# Antibody variants against an LSM domain-containing protein

The target is an LSM domain-containing protein from Hexamita inflata.

Target sequence: MKLLSFLQGLKNQRVKIELKSHYVIEGTVSNVDAYMNVFLLNATIFNNGNELQKVDTIAIRGSTIADVQFSDDFNVDLYLSKAYSKEQAKQK

Starting antibody Fv, numbered sequentially along each chain: VH: QVQLVESGAEVKKPGSSVKVSCKASGGIFIGFRISWVRQAPGRGLEWMGRFVLLFGSINYAQNFPGRVTITADKSTSTVYMELRSLTSDDTAVYYCARIANTGGLDVWGQGTMVTVSS VL: AIRMTQSPSTLSASVGDRVTITCRASQTVYKDLAWYQQKPGKAPKLLIYDASKLQSGVPSRFSGSGSGTEFTLTISSLQPDDFATYYCQQTFLTSLATFGQGTRLEIK

The two are predicted to dock like this:
Amino acid sequence: MKLLSFLQGLKNQRVKIELKSHYVIEGTVSNVDAYMNVFLLNATIFNNGNELQKVDTIAIRGSTIADVQFSDDFNVDLYLSKAYSKEQAKQK
Amino acid sequence: QVQLVESGAEVKKPGSSVKVSCKASGGIFIGFRISWVRQAPGRGLEWMGRFVLLFGSINYAQNFPGRVTITADKSTSTVYMELRSLTSDDTAVYYCARIANTGGLDVWGQGTMVTVSS
Amino acid sequence: AIRMTQSPSTLSASVGDRVTITCRASQTVYKDLAWYQQKPGKAPKLLIYDASKLQSGVPSRFSGSGSGTEFTLTISSLQPDDFATYYCQQTFLTSLATFGQGTRLEIK
């Protein structure tokens, strides 16, 4: 499974990203570059349960990500199924 | 439908280890996020740790320092939790549970009773 | 660590009663709170997520409210099937997920 392909498919999704540092950043994915930098629009940054600030844009290095949470109406299983099928088709 | 099936009950001696398995079905295994939760008889729920398979992220509760290892085997769609250096205080039911989109535990295994006695 | 404290520890009530259980967090968890029901010998069952949203298949007599540090679970008209133990859990940081100590709801 290619994590980069998974992240790139989240374009335009509102996500809550938990970092390995336990920071949380909630925002809309605008882009994911080839180095796995995740760019969020209209983001809110949290630490220790406190809202630290709101920013128009922020870049998150993929290596710092521990988890990505989605809204309850996002069909994660369907999304993963499609992403998995696309990767299988590309192998050969 | 996602299902989690755990290994059978175990009786262990103090100082030994236990490794509980949690076989997942009904979803894409790499996309699973699994928490381990235990419950001593008559006591509340105690979070032990979690594994986010897609990111390879593992976190452990601080009250089990160095004693818990969570692993996964993709070929069998199974997540494992190993608890080492057992004492009678570790007698409990051990659950695995799936972490839903919003962080709640929406699918639970049936629980594995681990009894630690001399 | 985010500590979760439930009150009361034990609650006695009759069928038809309105019941409220409180959960307090040591720091804000926004609306990221789950409620579980557990009956003896069985795994917990998710009732409420995101503080107020009903999990599929959960009766509408269950409701949740609150945000920040204080949350309530309400059962509007208690049924015999509702006598159980209830737990809250913060879901803001799933890498540090902690449960309240539980509230045992007993028949009066």
């Amino acid at each position: 499974m290619k994590l980069l392909s998974f992240l790139q498919g989240l374009k335009n999704q509102r996500v809550k990203i938990e970092l390995k540092s336990h920071y949380v950043i909630e925002g809309t994915v605008s882009n994911v570059d080839a180095y796995m930098n995740v760019f969020l629009l209209n983001a809110t940054i949290f630490n220790n349960g406190n809202e630290l600030q709101k920013v128009d844009t922020i870049a998150i290095r993929g290596s710092t990500i521990a988890d990505v949470q989605f809204s309850d109406d996002f069909n994660v299983d369907l999304y993963l199924s499609k992403a998995y099928s696309k990767e299988q088709a590309k192998q050969k | 439908q996602v299902q989690l099936v755990e290994s059978g009950a175990e009786v262990k001696k103090p100082g030994s280890s236990v490794k509980v398995s949690c076989k997942a079905s009904g979803g894409i295994f790499i996309g699973f996020r699994i928490s381990w939760v235990r419950q001593a008889p008559g006591r509340g729920l105690e979070w032990m740790g979690r594994f986010v398979l897609l990111f390879g992220s593992i976190n452990y509760a601080q009250n089990f320092p160095g004693r818990v290892t969570i692993t996964a085997d993709k070929s069998t769609s199974t997540v494992y939790m190993e608890l080492r250096s057992l004492t009678s205080d570790d007698t409990a039911v051990y659950y695995c549970a799936r972490i839903a989109n919003t962080g709640g535990l929406d699918v639970w295994g049936q629980g594995t009773m681990v009894t630690v006695s001399s | 660590a985010i500590r979760m404290t439930q009150s009361p520890s034990t609650l006695s009530a009759s069928v038809g009663d309105r019941v409220t259980i409180t959960c307090r967090a040591s720091q804000t968890v926004y609306k990221d709170l789950a409620w579980y029901q557990q009956k003896p010998g069985k795994a917990p069952k998710l009732l409420i997520y995101d503080a107020s949203k009903l999990q599929s298949g959960v009766p509408s007599r269950f409701s949740g409210s609150g945000s920040g540090t204080e949350f309530t679970l309400t059962i509007s008209s208690l049924q015999p099937d509702d006598f159980a133990t209830y737990y809250c859990q913060q879901t803001f940081l799933t890498s540090l997920a902690t449960f309240g100590q539980g509230t045992r709801l007993e028949i009066k």

All structures and binding effects here are a model's predictions, not measurements.

## 1. Light T94S

Is light T94S bad news for binding?

Prediction: No, it is neutral. In CDR-L3, serine keeps the backbone hydrogen bond to target E18 and adds side-chain bonds to target E18 and D67. Heavy R33 stops packing on D67, perhaps offsetting them. The starting design remains the template.

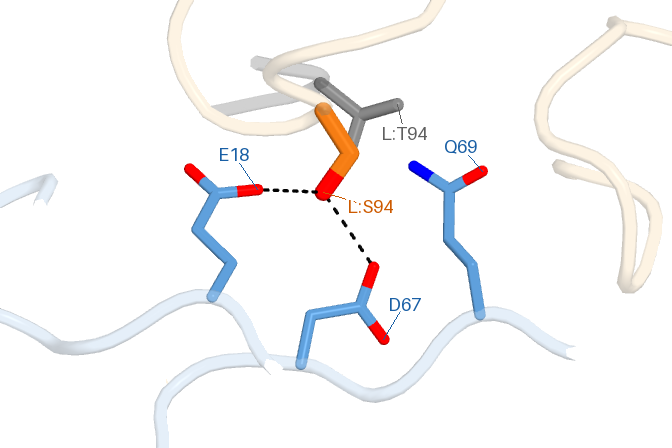
Light T94S near target E18, D67 and Q69, with the old side chain gray, the new one orange and target residues blue, as in all close-ups. In every panel, a dashed line is a polar contact in that particular model; only those that persist from model to model count as bonds in the text.

## 2. Heavy G104R

What does heavy G104R do to affinity?

Prediction: It raises it. Glycine at this CDR-H3 position makes no lasting contact, whereas arginine forms a salt bridge with target D72. Its long, positive side chain seems well suited to reaching that acidic loop residue. This variant becomes the template.

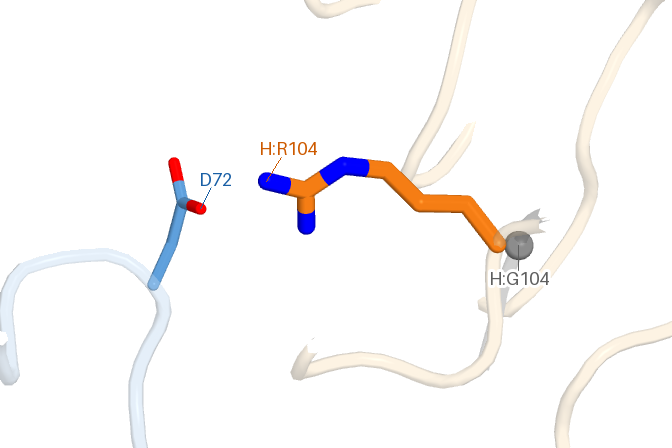
Heavy G104R with target D72.

## 3. Light Q27H

How does light Q27H alter the interaction?

Prediction: It leaves it about the same. This CDR-L1 residue trades a hydrogen bond to the target N48 backbone for packing against target G49. Light A1 picks up a bond to N48, which may compensate. The template stays.

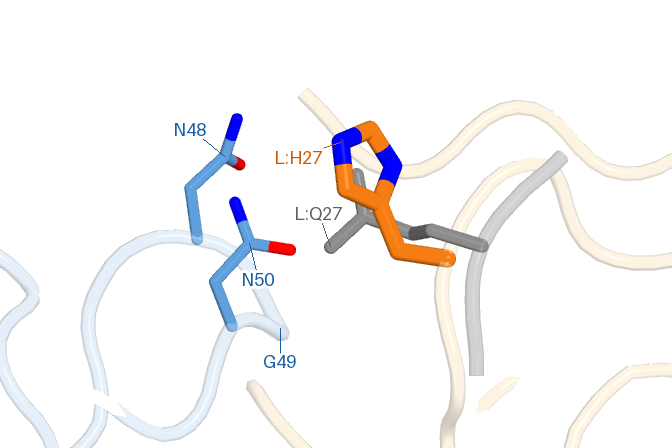
Light Q27H with target N48, G49 and N50.

## 4. Heavy I28E + light L93I + light L96W

Does this combination raise, lower or preserve binding?

Prediction: It preserves it. Heavy 28, in CDR-H1, shifts along a target helix from Y84 to L80 and S81. In CDR-L3, light I93 adds target G49 to its N48 contact, and light W96 rests on target H22 as leucine does. These positions appear tolerant, though opposing effects could cancel. The template is unchanged.

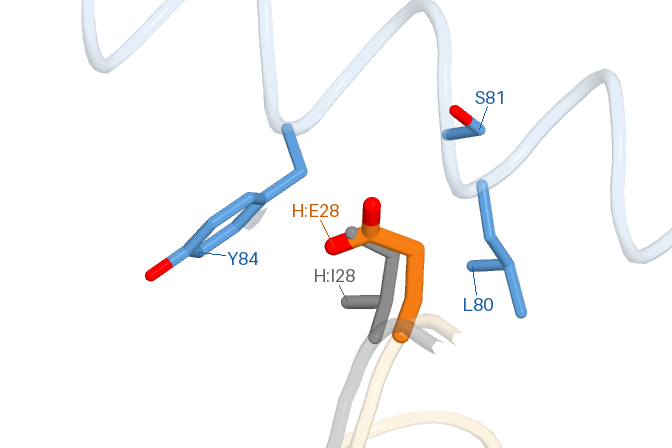
Heavy I28E with target L80, S81 and Y84.

## 5. Light Y49V

Does light Y49V hurt binding?

Prediction: No, it makes little difference. The framework tyrosine packs against and hydrogen-bonds to target D72, while the shorter valine loses touch. Heavy R104's salt bridge to D72 may make the tyrosine dispensable. The mutation is not kept.

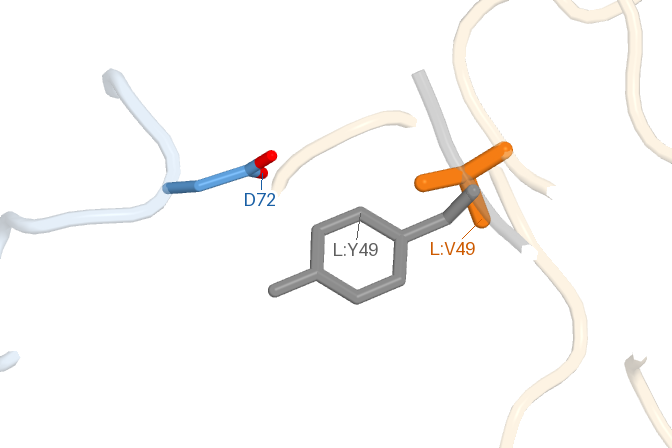
Light Y49V with target D72.

## 6. Heavy F55Y + heavy N59V + light L93V

What do these mutations do to affinity?

Prediction: They reduce it sharply. Heavy F55, in CDR-H2, nestles between target helix residues L3 and L7 and the I65–V68 stretch. Tyrosine loses L7, and its hydroxyl may be unwelcome in this largely hydrophobic spot. Heavy V59 gives up a faint contact with target H22, and light V93 leaves target N48, only grazing E18 and V24. No mutation is isolated as the cause, and none is kept.

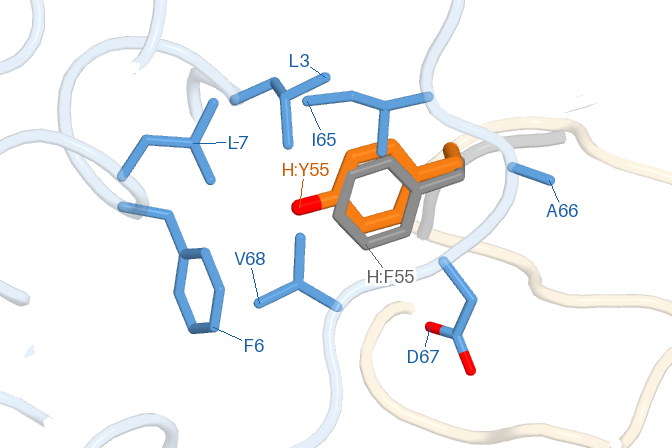
Heavy F55Y with target L3, F6, L7, I65, A66, D67 and V68.

## 7. Light S95G

How does light S95G change the interaction?

Prediction: Hardly at all. Serine in CDR-L3 hydrogen-bonds to target E18 and H22, whereas glycine merely brushes E18. Such bonds may offer little over bonds to water. The template stays.

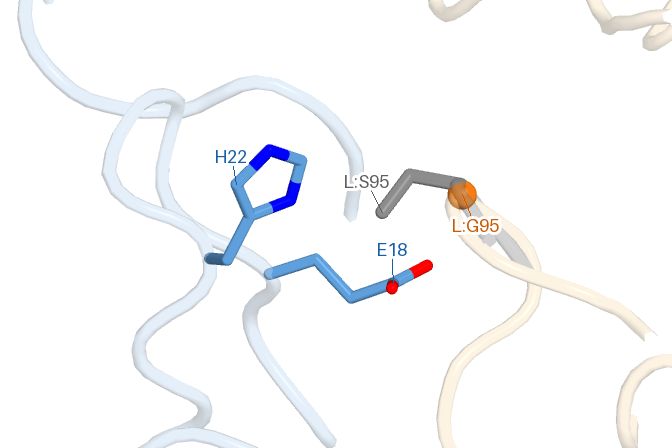
Light S95G with target E18 and H22.

## 8. Heavy R33W + heavy R98K + light L96M

Does this set raise, lower or preserve binding?

Prediction: It lowers it greatly. In CDR-H1, heavy W33 replaces a salt bridge to target D67 and a bond to the target V68 backbone with just a hydrogen bond to D67. In CDR-H3, heavy K98 scarcely reaches target D77, arginine's salt-bridge partner. Light M96 still packs on target H22. Losing both charge pairs is the likely cause, though their shares are unknown. The set is dropped.

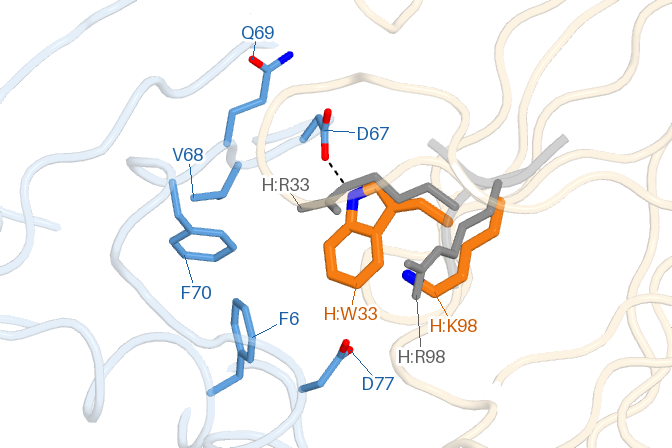
Heavy R33W + heavy R98K with target F6, D67, V68, Q69, F70 and D77.

## 9. Heavy S57T + light Y49R + light F92D

Is this combination bad news for binding?

Prediction: No, binding rises. Heavy T57, in CDR-H2, retains serine's packing and hydrogen bond at the backbone of target A66. Light R49 turns a hydrogen bond with target D72 into a salt bridge. Light D92, in CDR-L3, gives up phenylalanine's contacts with target K16, V24 and F46, and only skims N48 and G49. The new charge pair plausibly helps, but cannot be credited alone. All three mutations enter the template.

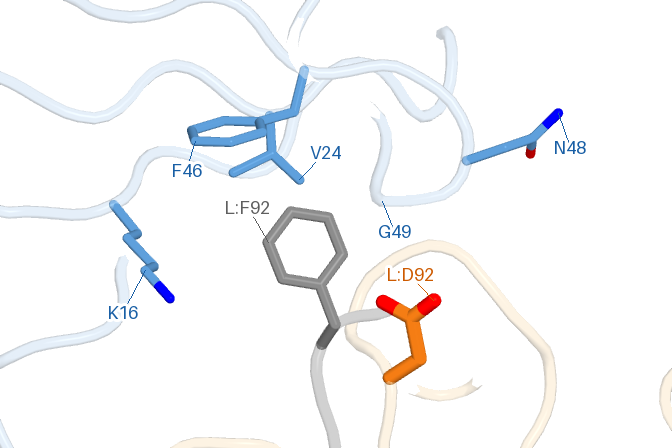
Light F92D with target K16, V24, F46, N48 and G49.

## 10. Heavy L54F

What happens to affinity with heavy L54F?

Prediction: It falls. In CDR-H2, phenylalanine keeps leucine's packing on target L3 and F6 and adds target M1. The contacts do not explain the decline, though the rigid ring may fit this helix less comfortably. The template keeps leucine.

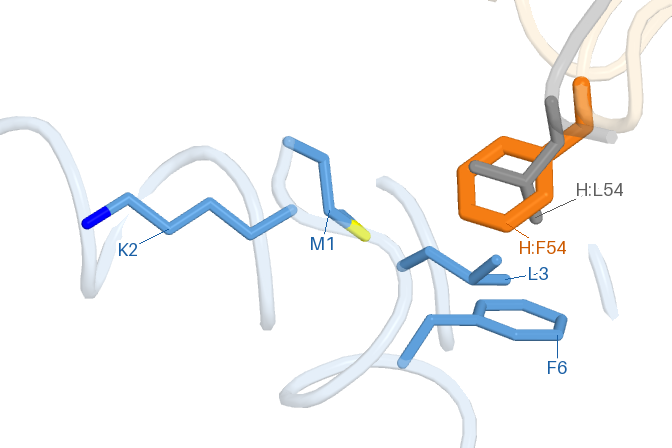
Heavy L54F with target M1, K2, L3 and F6.

## 11. Heavy I28Y + heavy I30V + heavy N101R

How do these mutations alter the interaction?

Prediction: They weaken it. Heavy Y28 keeps target L80, S81 and Y84, while heavy V30, also in CDR-H1, nearly loses target M1. In CDR-H3, heavy R101 gains a salt bridge to target D72 but abandons asparagine's bonds to the target F70 and S71 backbone. Heavy R98 also loses target D77. Another charge at D72 apparently cannot cover the combined losses, and the template stays.

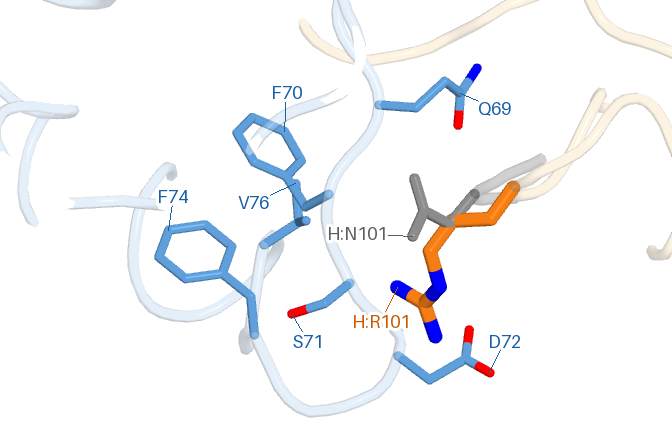
Heavy N101R with target Q69, F70, S71, D72, F74 and V76.

## 12. Heavy V52I

Does heavy V52I raise, lower or preserve binding?

Prediction: It preserves it. Both residues pack from CDR-H2 against target D67, so the extra carbon seems tolerated but unrewarded. The template keeps valine.

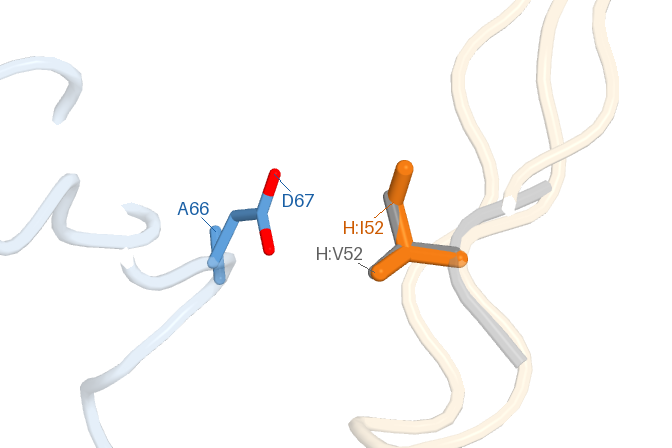
Heavy V52I with target A66 and D67.

## 13. Light L93N

Does light L93N harm binding?

Prediction: No, it is neutral. Leucine in this template touches target K16 and Q69, while asparagine has no persistent contact. This position's partners shift between variants, suggesting that it anchors little. The mutation is not kept.

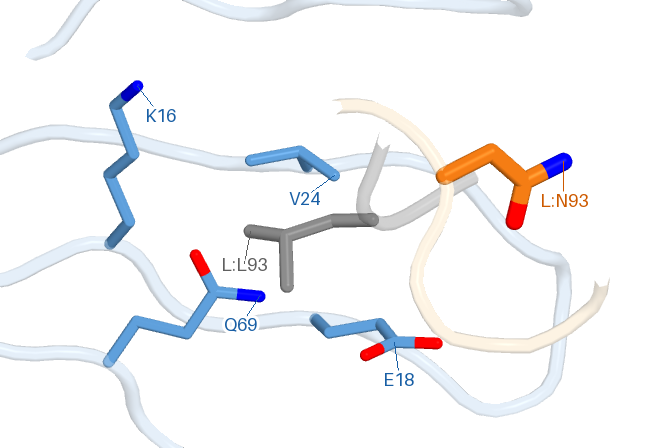
Light L93N with target K16, E18, V24 and Q69.

## 14. Heavy R33K

What does heavy R33K do to affinity?

Prediction: It raises it. Lysine retains arginine's packing and salt bridge with target D67 and its bond to the target V68 backbone, so its own contacts do not explain the gain. Heavy R50 gains a salt bridge to D67, suggesting that lysine's smaller tip leaves room for a second positive group. This variant becomes the template.

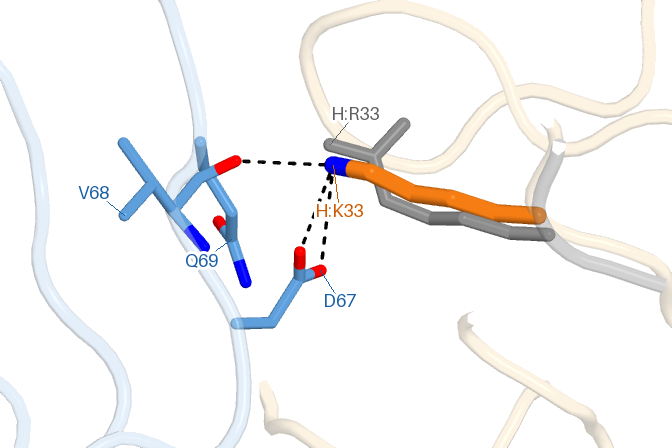
Heavy R33K with target D67, V68 and Q69.

## 15. Heavy K33R + heavy R104Y + light T94R

How does this set change the interaction?

Prediction: It weakens it. Heavy R33 holds target D67 but loses the V68 bond, and heavy Y104 forfeits the salt bridge to target D72. Light R94 moves from target E18 to N48 and G49. Both heavy mutations remove residues that help when introduced alone, which probably explains the drop, while light T94R's share is unknown. The template stays.

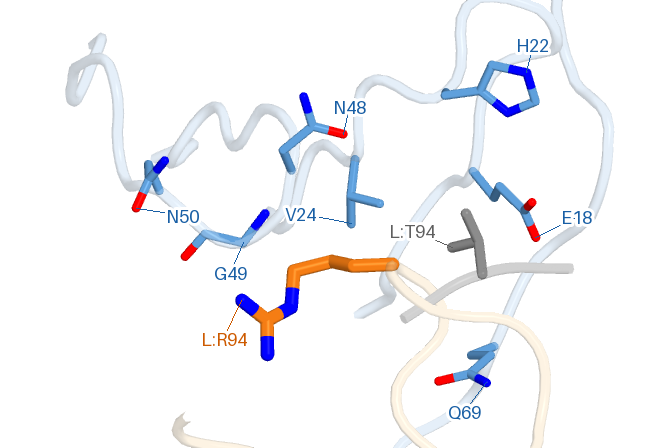
Light T94R with target E18, H22, V24, N48, G49, N50 and Q69.

## The final design

Variant 14 is the best overall, with far better predicted binding than the start. It carries heavy R33K + heavy S57T + heavy G104R + light Y49R + light F92D.

Final sequence: VH: QVQLVESGAEVKKPGSSVKVSCKASGGIFIGFKISWVRQAPGRGLEWMGRFVLLFGTINYAQNFPGRVTITADKSTSTVYMELRSLTSDDTAVYYCARIANTGRLDVWGQGTMVTVSS VL: AIRMTQSPSTLSASVGDRVTITCRASQTVYKDLAWYQQKPGKAPKLLIRDASKLQSGVPSRFSGSGSGTEFTLTISSLQPDDFATYYCQQTDLTSLATFGQGTRLEIK

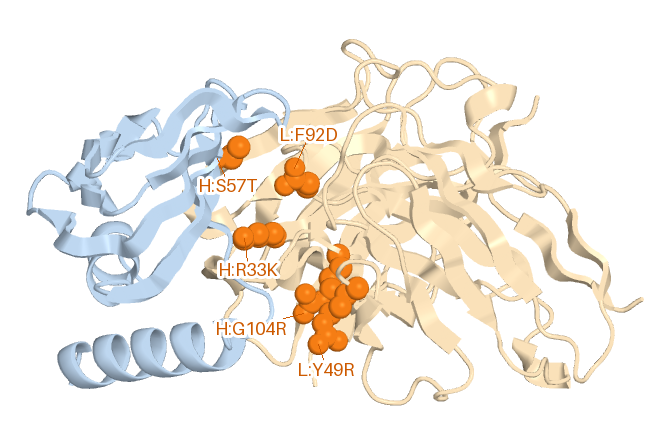
The final complex, with the target pale blue, the binder pale orange and side chains that differ from the start as orange spheres.

## What this target wants

The predictions favor positive side chains facing the target's acidic residues: heavy K33 and R50 at D67, heavy R104 alongside light R49 and K53 at D72, and heavy R98 at D77. Heavy K33 and R104 have the clearest support, each helping on its own.

They also favor hydrophobic heavy L54 and F55 against the target's L3/F6 helix, and a compact polar residue, heavy N101, bonding to the target backbone around S71. Light 27, 93 and 95 appear more forgiving.

Avoid phenylalanine at heavy 54. On the weaker evidence of combined mutations, also avoid tyrosine at heavy 55 or 104, tryptophan at heavy 33, lysine at heavy 98 and arginine at heavy 101. Extra contacts alone do not reliably improve predicted binding.